Fitting a minibinder to a Streptococcus acetyltransferase

A protein surface built from strands, helices and loops poses several chemical problems at once. Exposed backbone needs hydrogen-bond partners, oily side chains need shelter from water, and nearby charges must stay wet or find a counterpart. A 74-residue minibinder faced that mixture on a GNAT-family acetyltransferase from Streptococcus. All structures and binding effects here are model predictions, not experimental findings.

Target sequence: MTRNSIRNWVASYTNPNYYKWAICLKEDPEHVIGDISIVEMNESDSSCEIGYILGKNYWGRGMMTEALKAVLDFCFTQVGFQKARARYASLNPASGRVMEKAGMSYLKTITNGVERKDYVADLIYYQISREDR

Starting binder sequence: MKINLKFQPEPLRKLDNKPKDTLEDREAYIKALEEFLKDHNGKEAELSESEIKLLKAYIKFLKKEVEEYKKENQ

This is the structural model for those sequences.
Amino acid sequence: MTRNSIRNWVASYTNPNYYKWAICLKEDPEHVIGDISIVEMNESDSSCEIGYILGKNYWGRGMMTEALKAVLDFCFTQVGFQKARARYASLNPASGRVMEKAGMSYLKTITNGVERKDYVADLIYYQISREDR
Amino acid sequence: MKINLKFQPEPLRKLDNKPKDTLEDREAYIKALEEFLKDHNGKEAELSESEIKLLKAYIKFLKKEVEEYKKENQ
């Protein structure tokens, strides 16, 4: 296996649109309740950023933690990222508990990281390194 | 386990690398997904029947989230 073959393999896995999942109920596989995806990659430090959403009716049941743990495992064992980040808007603090339960630690806050016509919020980032697993 | 994670169709990569932080972002994404499904319900970039089914269910989920957001923020 040459160095060029390894770079081609990594480039194939750095496409954030390729790593997208629908979150479905186990009992009803066609019932979508959310999504989780890799929304950003940084090749220089082999890191990725994970974004997700879960329908409000499914909050508080451990479902998002289950999904996040599965994607983190995929990121570290199948793709080979060294670090994974996730973020949430400050108006949605329950997401921080999900990230903590998945083994992630607080990284940083970007004040007014989301500024839209009708919405302004801080972005809170959490991170986990492969070694921390 | 309470959930399954299902890969979405690989050809979505050109549509989906933008944050969906606002109502407008999500509405634009829904429109783009509907156009993607229309264009790829054809020949060379055919989606499988199961992929089409999943994408339709995903669009339905997104539309429901937008409608619930609008109701809560009237």
């Amino acid at each position: 296996m040459t160095r060029n073959s390894i770079r081609n393999w990594v480039a194939s896995y750095t496409n954030p649109n390729y790593y997208k999942w629908a979150i479905c109920l186990k009992e009803d596989p066609e019932h979508v309740i959310g999504d989780i995806s890799i929304v950003e990659m940084n090749e220089s430090d082999s890191s990725c950023e994970i974004g997700y959403i879960l329908g409000k009716n499914y909050w508080g049941r451990g479902m998002m933690t289950e999904a996040l743990k599965a994607v983190l495992d995929f990121c570290f064992t199948q793709v080979g990222f060294q670090k994974a980040r996730a973020r949430y808007a400050s108006l949605n603090p329950a997401s921080g508990r999900v990230m903590e339960k998945a083994g992630m630690s607080y990284l940083k806050t970007i004040t007014n990281g989301v500024e839209r016509k009708d919405y302004v919020a801080d972005l809170i980032y959490y991170q986990i390194s492969r070694e921390d697993r | 386990m309470k959930i399954n994670l299902k890969f979405q169709p690989e050809p979505l990569r050109k549509l989906d690398n933008k944050p969906k932080d606002t109502l407008e972002d999500r509405e634009a994404y829904i429109k783009a997904l509907e156009e993607f499904l229309k264009d790829h319900n054809g020949k060379e970039a055919e989606l499988s029947e199961s992929e089409i089914k999943l994408l339709k269910a995903y669009i339905k989920f997104l539309k429901k989230e937008v409608e619930e957001y609008k109701k809560e923020n009237q």

In the starting model, the binder's opening strand and its flanking residues formed backbone hydrogen bonds with target Lys20, Ala22, Cys24 and Lys26. Its third helix lay across the target's strands around Val32 and Ile53. A script chose the changes, making each mutant from the current lead, which at first was the starting design.

The first mutant put glutamate in place of Asp25 and serine in place of Phe61. Asp25, on the binder's second helix, had formed a salt bridge with target Arg116, while Phe61, on the third, had covered target Val32, Ile33, Gly34, Ile53 and Gly55. Relative to the current lead, the pair greatly weakened the predicted association. No reliable pose emerged. Losing a broad ring was a plausible cause, though the longer acid may have contributed.

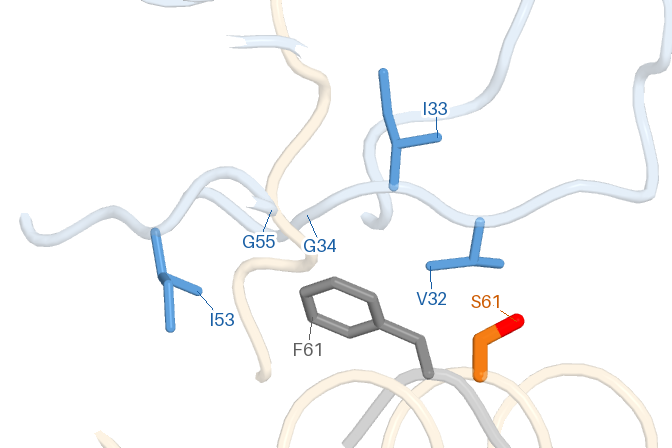
Serine (orange) in place of binder Phe61 (gray), overlaid on the earlier pose, with target Val32, Ile33 and Ile53 in blue. Dashes in these pictures mark polar contacts in a single prediction; the description keeps to bonds found in a majority of the models.

Next came histidine in place of Lys2, a binder loop residue that had touched target Met63 and hydrogen-bonded with Lys26, Arg61 and Glu66. Predicted binding held, and the lead stayed. Histidine lost the bond to target Arg61 but added one to Glu66, perhaps an even trade.

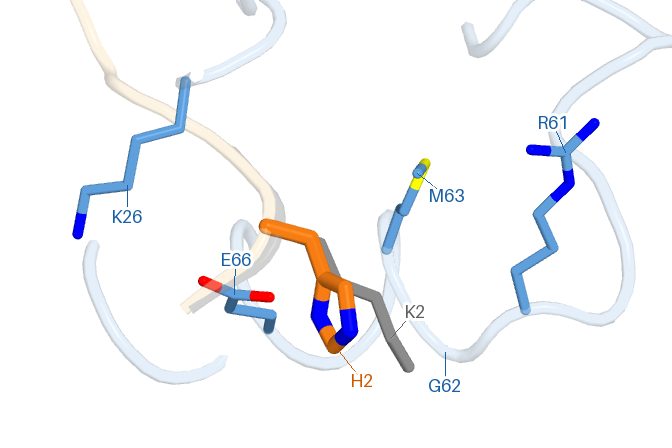
Histidine in place of binder Lys2, with target Lys26, Arg61, Met63 and Glu66.

Glutamate then went in place of Leu12, on the binder's first helix, which had only grazed target Lys20. With this change, the binder was expected to hold the target far less firmly. It could not be placed with confidence. So faint a contact did not explain the loss; leucine may have supported the binder's own fold.

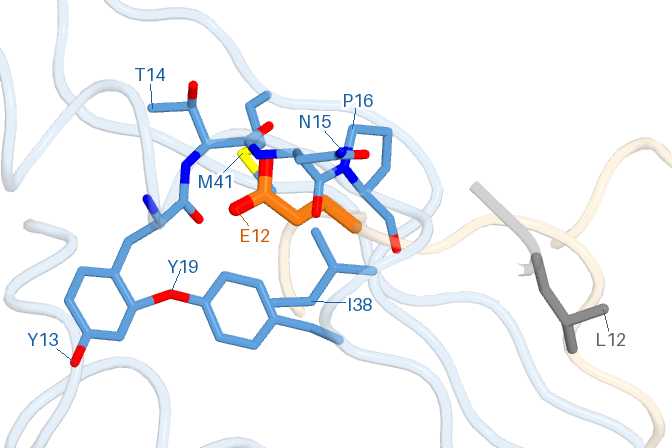
Glutamate in place of binder Leu12, overlaid on the earlier pose, with target Tyr13, Asn15 and Tyr19.

Another mutant combined histidine in place of Arg13, which had contacted target Asn17, with proline in place of Glu65, which had brushed target Ile53, Gly55 and Lys56. The model flagged it as probably much looser than the current lead. Its pose was uncertain. Proline lacks the backbone hydrogen-bond donor a helix needs and may have disrupted the third helix, but the changes were not separated.

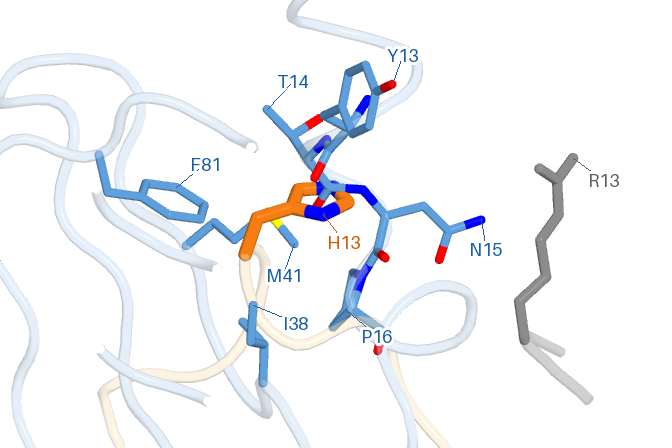
Histidine in place of binder Arg13, overlaid on the earlier pose, with target Tyr13, Asn15 and Pro16.

Alanine in place of Glu72 altered the end of the binder's third helix, where the acid had paired with target Lys56. The computed association was essentially unaltered, and the change was not kept. Alanine made no lasting contact, suggesting that the salt bridge had been worth little, as is common where water competes for both charges.

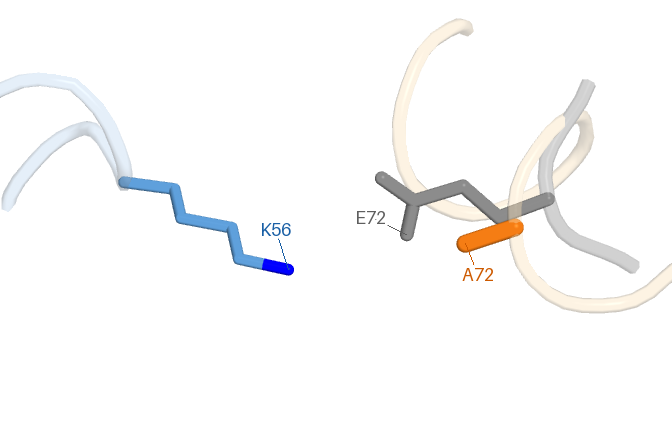
Alanine in place of binder Glu72, with target Lys56.

Methionine in place of Leu5 arrived with histidine in place of Phe61. Leu5, on the binder's strand, had nestled against target Trp21, Ile23 and Ala67, and Phe61 had covered the target's Val32 and Ile53 patch. Predicted binding worsened sharply. No dependable pose was found. A more flexible chain and a more polar ring could each have spoiled a hydrophobic fit.

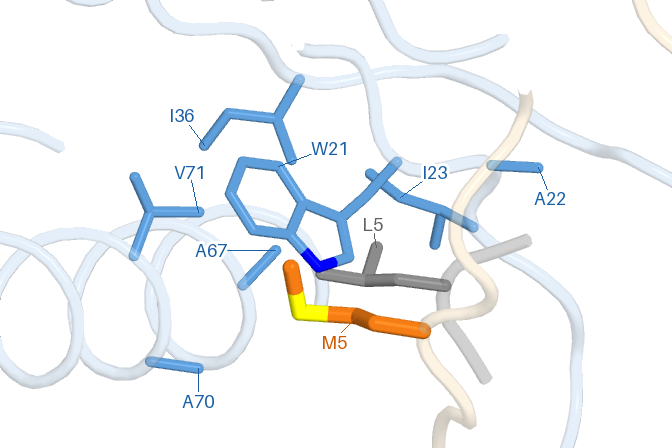
Methionine in place of binder Leu5, with target Trp21, Ile23, Ile36 and Ala67.

Leucine was tried in place of Asp21, a binder loop residue that had paired with target Arg87 and touched Val114. The modelled binder held the target about as firmly, so the lead stood. Leucine found no steady partner, and the pose shifted. Binder Leu5 reached target Ile36 and binder Leu12 reached target Val32, while binder Gln8 lost its backbone pairing with target Lys20. Such gains and losses may have cancelled.

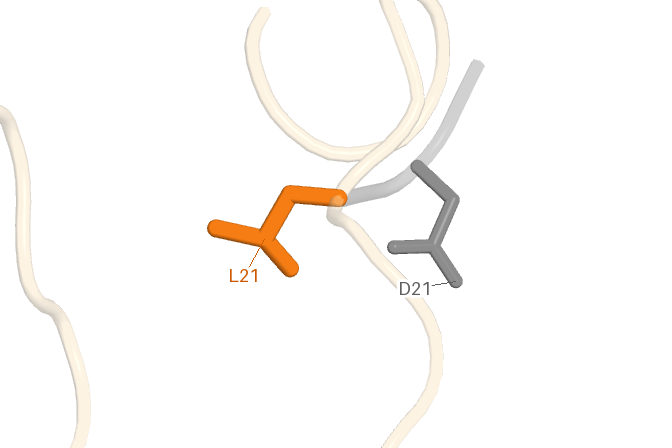
Leucine in place of binder Asp21, with the old binder overlaid on the new pose and no target residue near enough to draw.

Lysine in place of Phe7 changed a strand residue that had rested on target Trp21 and Phe74. This mutant was predicted to be much tighter, and it became the current lead. Lysine kept the contact with target Trp21 and lost Phe74, so the contacts alone did not explain the gain. Its carbon stem can lie on a ring while its charged tip stays in water, which may have suited this version of the binder.

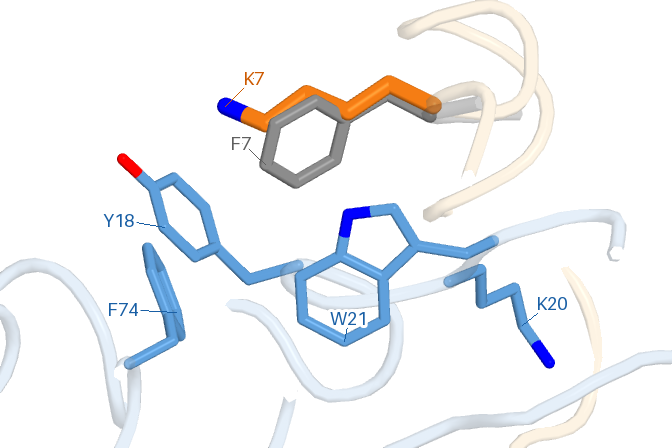
Lysine in place of binder Phe7, with target Tyr18, Lys20, Trp21 and Phe74.

On that background came isoleucine in place of Leu5 and tyrosine in place of Phe61. The leucine had touched target Trp21, Ile23 and Ala67, and the ring had spanned target Val32 to Gly34, Ile53 and Gly55. Together the changes greatly weakened the modelled association. There was no trustworthy pose to inspect. Isoleucine branches nearer the backbone and tyrosine adds a hydroxyl that is costly to bury, so either might have fitted poorly.

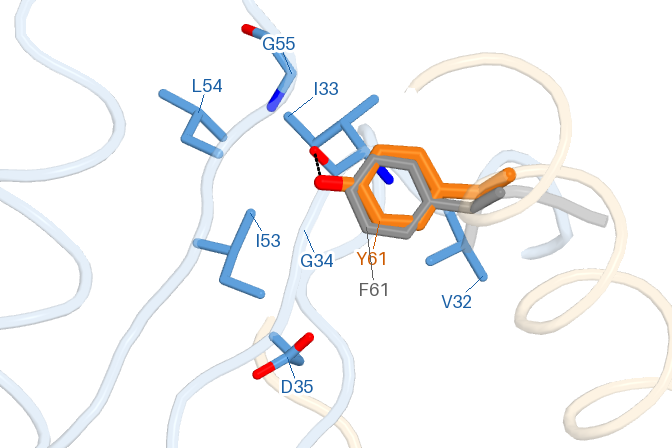
Tyrosine in place of binder Phe61, with target Val32, Gly34, Asp35 and Ile53.

Aspartate in place of Ile3 was paired with tyrosine in place of Lys7. Binder Ile3 had sat among target Ile23, Met63, Glu66 and Ala67, and the lysine against target Trp21. Computed binding fell steeply. Tyrosine reached target Tyr13, Tyr18 and Trp21, but aspartate merely skimmed target Lys26, the pose moved, and binder Lys2 lost its backbone pairing. A charge in a largely oily niche beside an acid probably loosened that end of the strand, although tyrosine could have shared the blame.

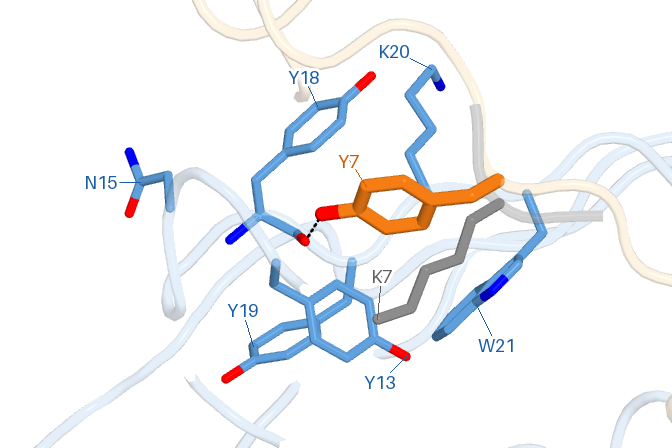
Tyrosine in place of binder Lys7, with target Tyr13, Tyr18 and Trp21.

The next mutant carried lysine in place of Arg13 and phenylalanine in place of binder Lys20. The arginine had leaned on target Tyr18, while binder Lys20, in a loop, had sat near the target's own Lys20. The binder was predicted to hold the target more firmly, and both changes entered the current lead. The new lysine still touched target Tyr18, and phenylalanine spread across target Asp35, Val39, Gly51, Tyr52 and Ile53. Exchanging charge repulsion for packing seemed the likely benefit, though neither change was tested alone.

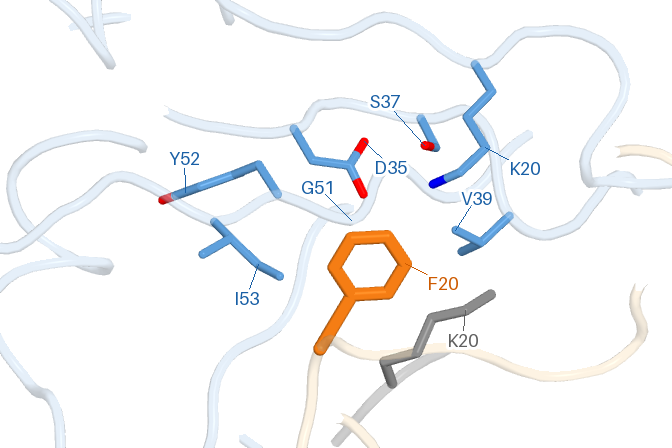
Phenylalanine in place of binder Lys20, with target Lys20, Asp35, Val39, Tyr52 and Ile53.

Serine in place of Asn4 came with phenylalanine in place of Lys7. The asparagine had paired its backbone with target Cys24 and touched Lys26; the lysine now only brushed target Tyr18, Lys20 and Trp21. The model marked this pair as probably far looser than the current lead. Serine kept only the backbone pairing, and phenylalanine met target Tyr19 and Trp21. Farther away, binder Phe20 lost target Asp35 and Val39. The cost could not be assigned to either change.

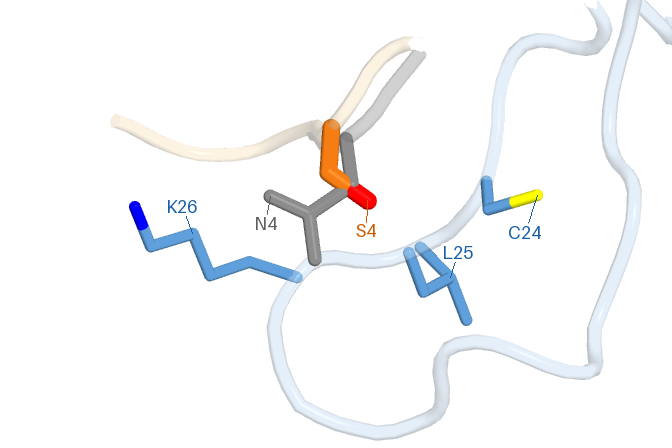
Serine in place of binder Asn4, with target Cys24, Leu25 and Lys26.

Phenylalanine in place of Lys7 appeared again, now with methionine in place of Gln8. Beside the lysine's light contacts, the glutamine had lain along target Lys20, Trp21 and Ala22. The predicted association scarcely changed, and the lead was retained. Methionine preserved those contacts and the backbone bond to target Lys20, while phenylalanine touched target Trp21. Binder Phe20 again lost target Asp35 and Val39, but binder Asp16 gained a possibly compensating salt bridge to target Lys20. The effect of a ring at position 7 apparently depended on its surroundings.

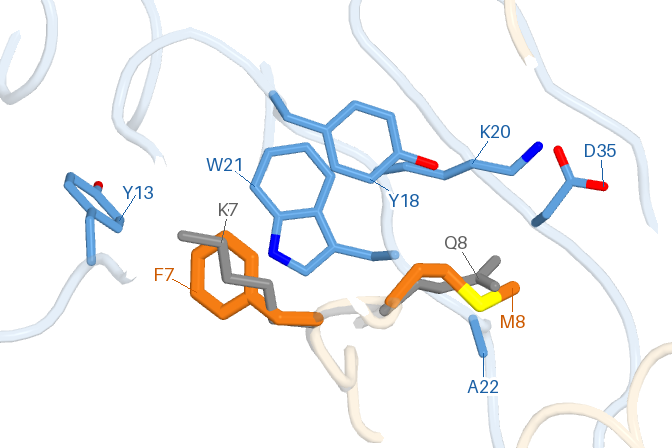
Methionine in place of binder Gln8 and phenylalanine in place of Lys7, with target Lys20, Trp21 and Ala22.

Alanine in place of Leu5 was combined with glutamine in place of Asp16. The leucine had fitted against target Trp21, Ile23 and Ile36, whereas the aspartate had hardly reached target Asn17. Modelled binding became much worse. Alanine touched target Trp9 and Trp21 but neither isoleucine, and glutamine had no stable partner. An underfilled hydrophobic patch was a reasonable, if unproven, explanation.

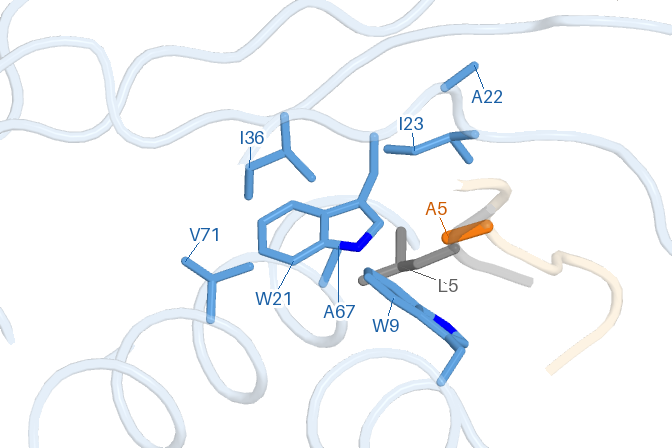
Alanine in place of binder Leu5, with target Trp9, Trp21, Ile23 and Ile36.

Histidine in place of Lys2 returned alongside glutamate in place of Leu54. The lysine had contacted target Lys26, Met63 and Glu66, and the leucine, on the third helix, had lightly touched target Ala22, Cys24 and Val32. This binder was expected to grip much less firmly. Histidine bonded with target Lys26 and Glu66, glutamate made no persistent contact, and binder Ala57 and Tyr58 came away from target Val32. Since histidine alone had been neutral in the starting design, glutamate was the likelier cause, perhaps by unsettling the helix's packing.

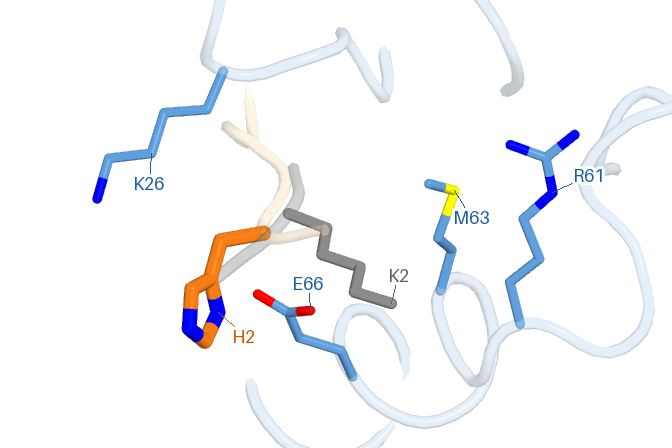
Histidine in place of binder Lys2, with target Lys26, Arg61, Met63 and Glu66.

Lysine in place of Glu49 accompanied tryptophan in place of Phe61. The glutamate had made no steady target contact, while the ring still covered target Val32 to Gly34, Ile53 and Gly55. The model flagged this mutant as probably tighter, and it became the current lead. Lysine also lacked a steady partner. Tryptophan covered the same patch except target Gly55, and binder Gln8 gained a hydrogen bond to the backbone of target Trp21. A broader, mostly nonpolar ring may have suited the flat surface around target Gly34, though the charge reversal could also have helped.

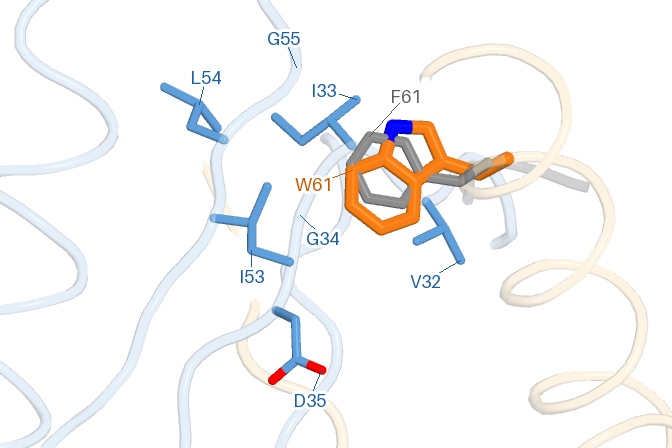
Tryptophan in place of binder Phe61, with target Val32, Ile33, Gly34 and Ile53.

That mutant was the best overall, with predicted binding far better than the starting design's. It carried lysine in place of Phe7, Arg13 and Glu49, phenylalanine in place of Lys20, and tryptophan in place of Phe61.

Final binder sequence: MKINLKKQPEPLKKLDNKPFDTLEDREAYIKALEEFLKDHNGKEAELSKSEIKLLKAYIKWLKKEVEEYKKENQ

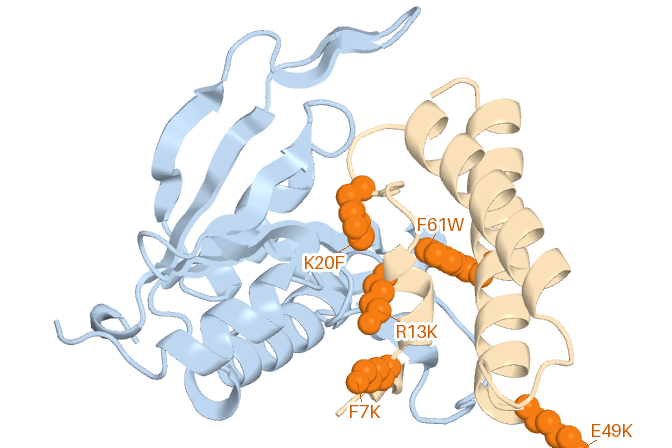
The whole final complex, with the target pale blue, the binder pale orange and side chains that differ from the start as orange spheres.

The predictions favored a binder strand paired along target Lys20 to Lys26, with binder Ile3 and Leu5 filling the oily surface around target Trp21, Ile23 and Ala67. Lysine was preferred at binder position 7, although phenylalanine was tolerated in one combination. The improved designs also set aromatic rings on the target's strands: binder Phe20 near target Val39 and Tyr52, and binder Trp61 over target Val32 to Gly34, both reaching target Ile53. Each ring arrived with a second change, so its individual credit remained an inference.

The predictions argued against acids at binder positions 3, 12 and 54, proline within the third helix, a shortened or reshaped Leu5, and serine, histidine or tyrosine at position 61. Of these, only the acid at position 12 was tested alone. The salt bridges from binder Asp21 and Glu72 could each be removed at little predicted cost, suggesting that this target cared more about backbone pairing and well-fitted hydrophobic side chains than about those charge pairs.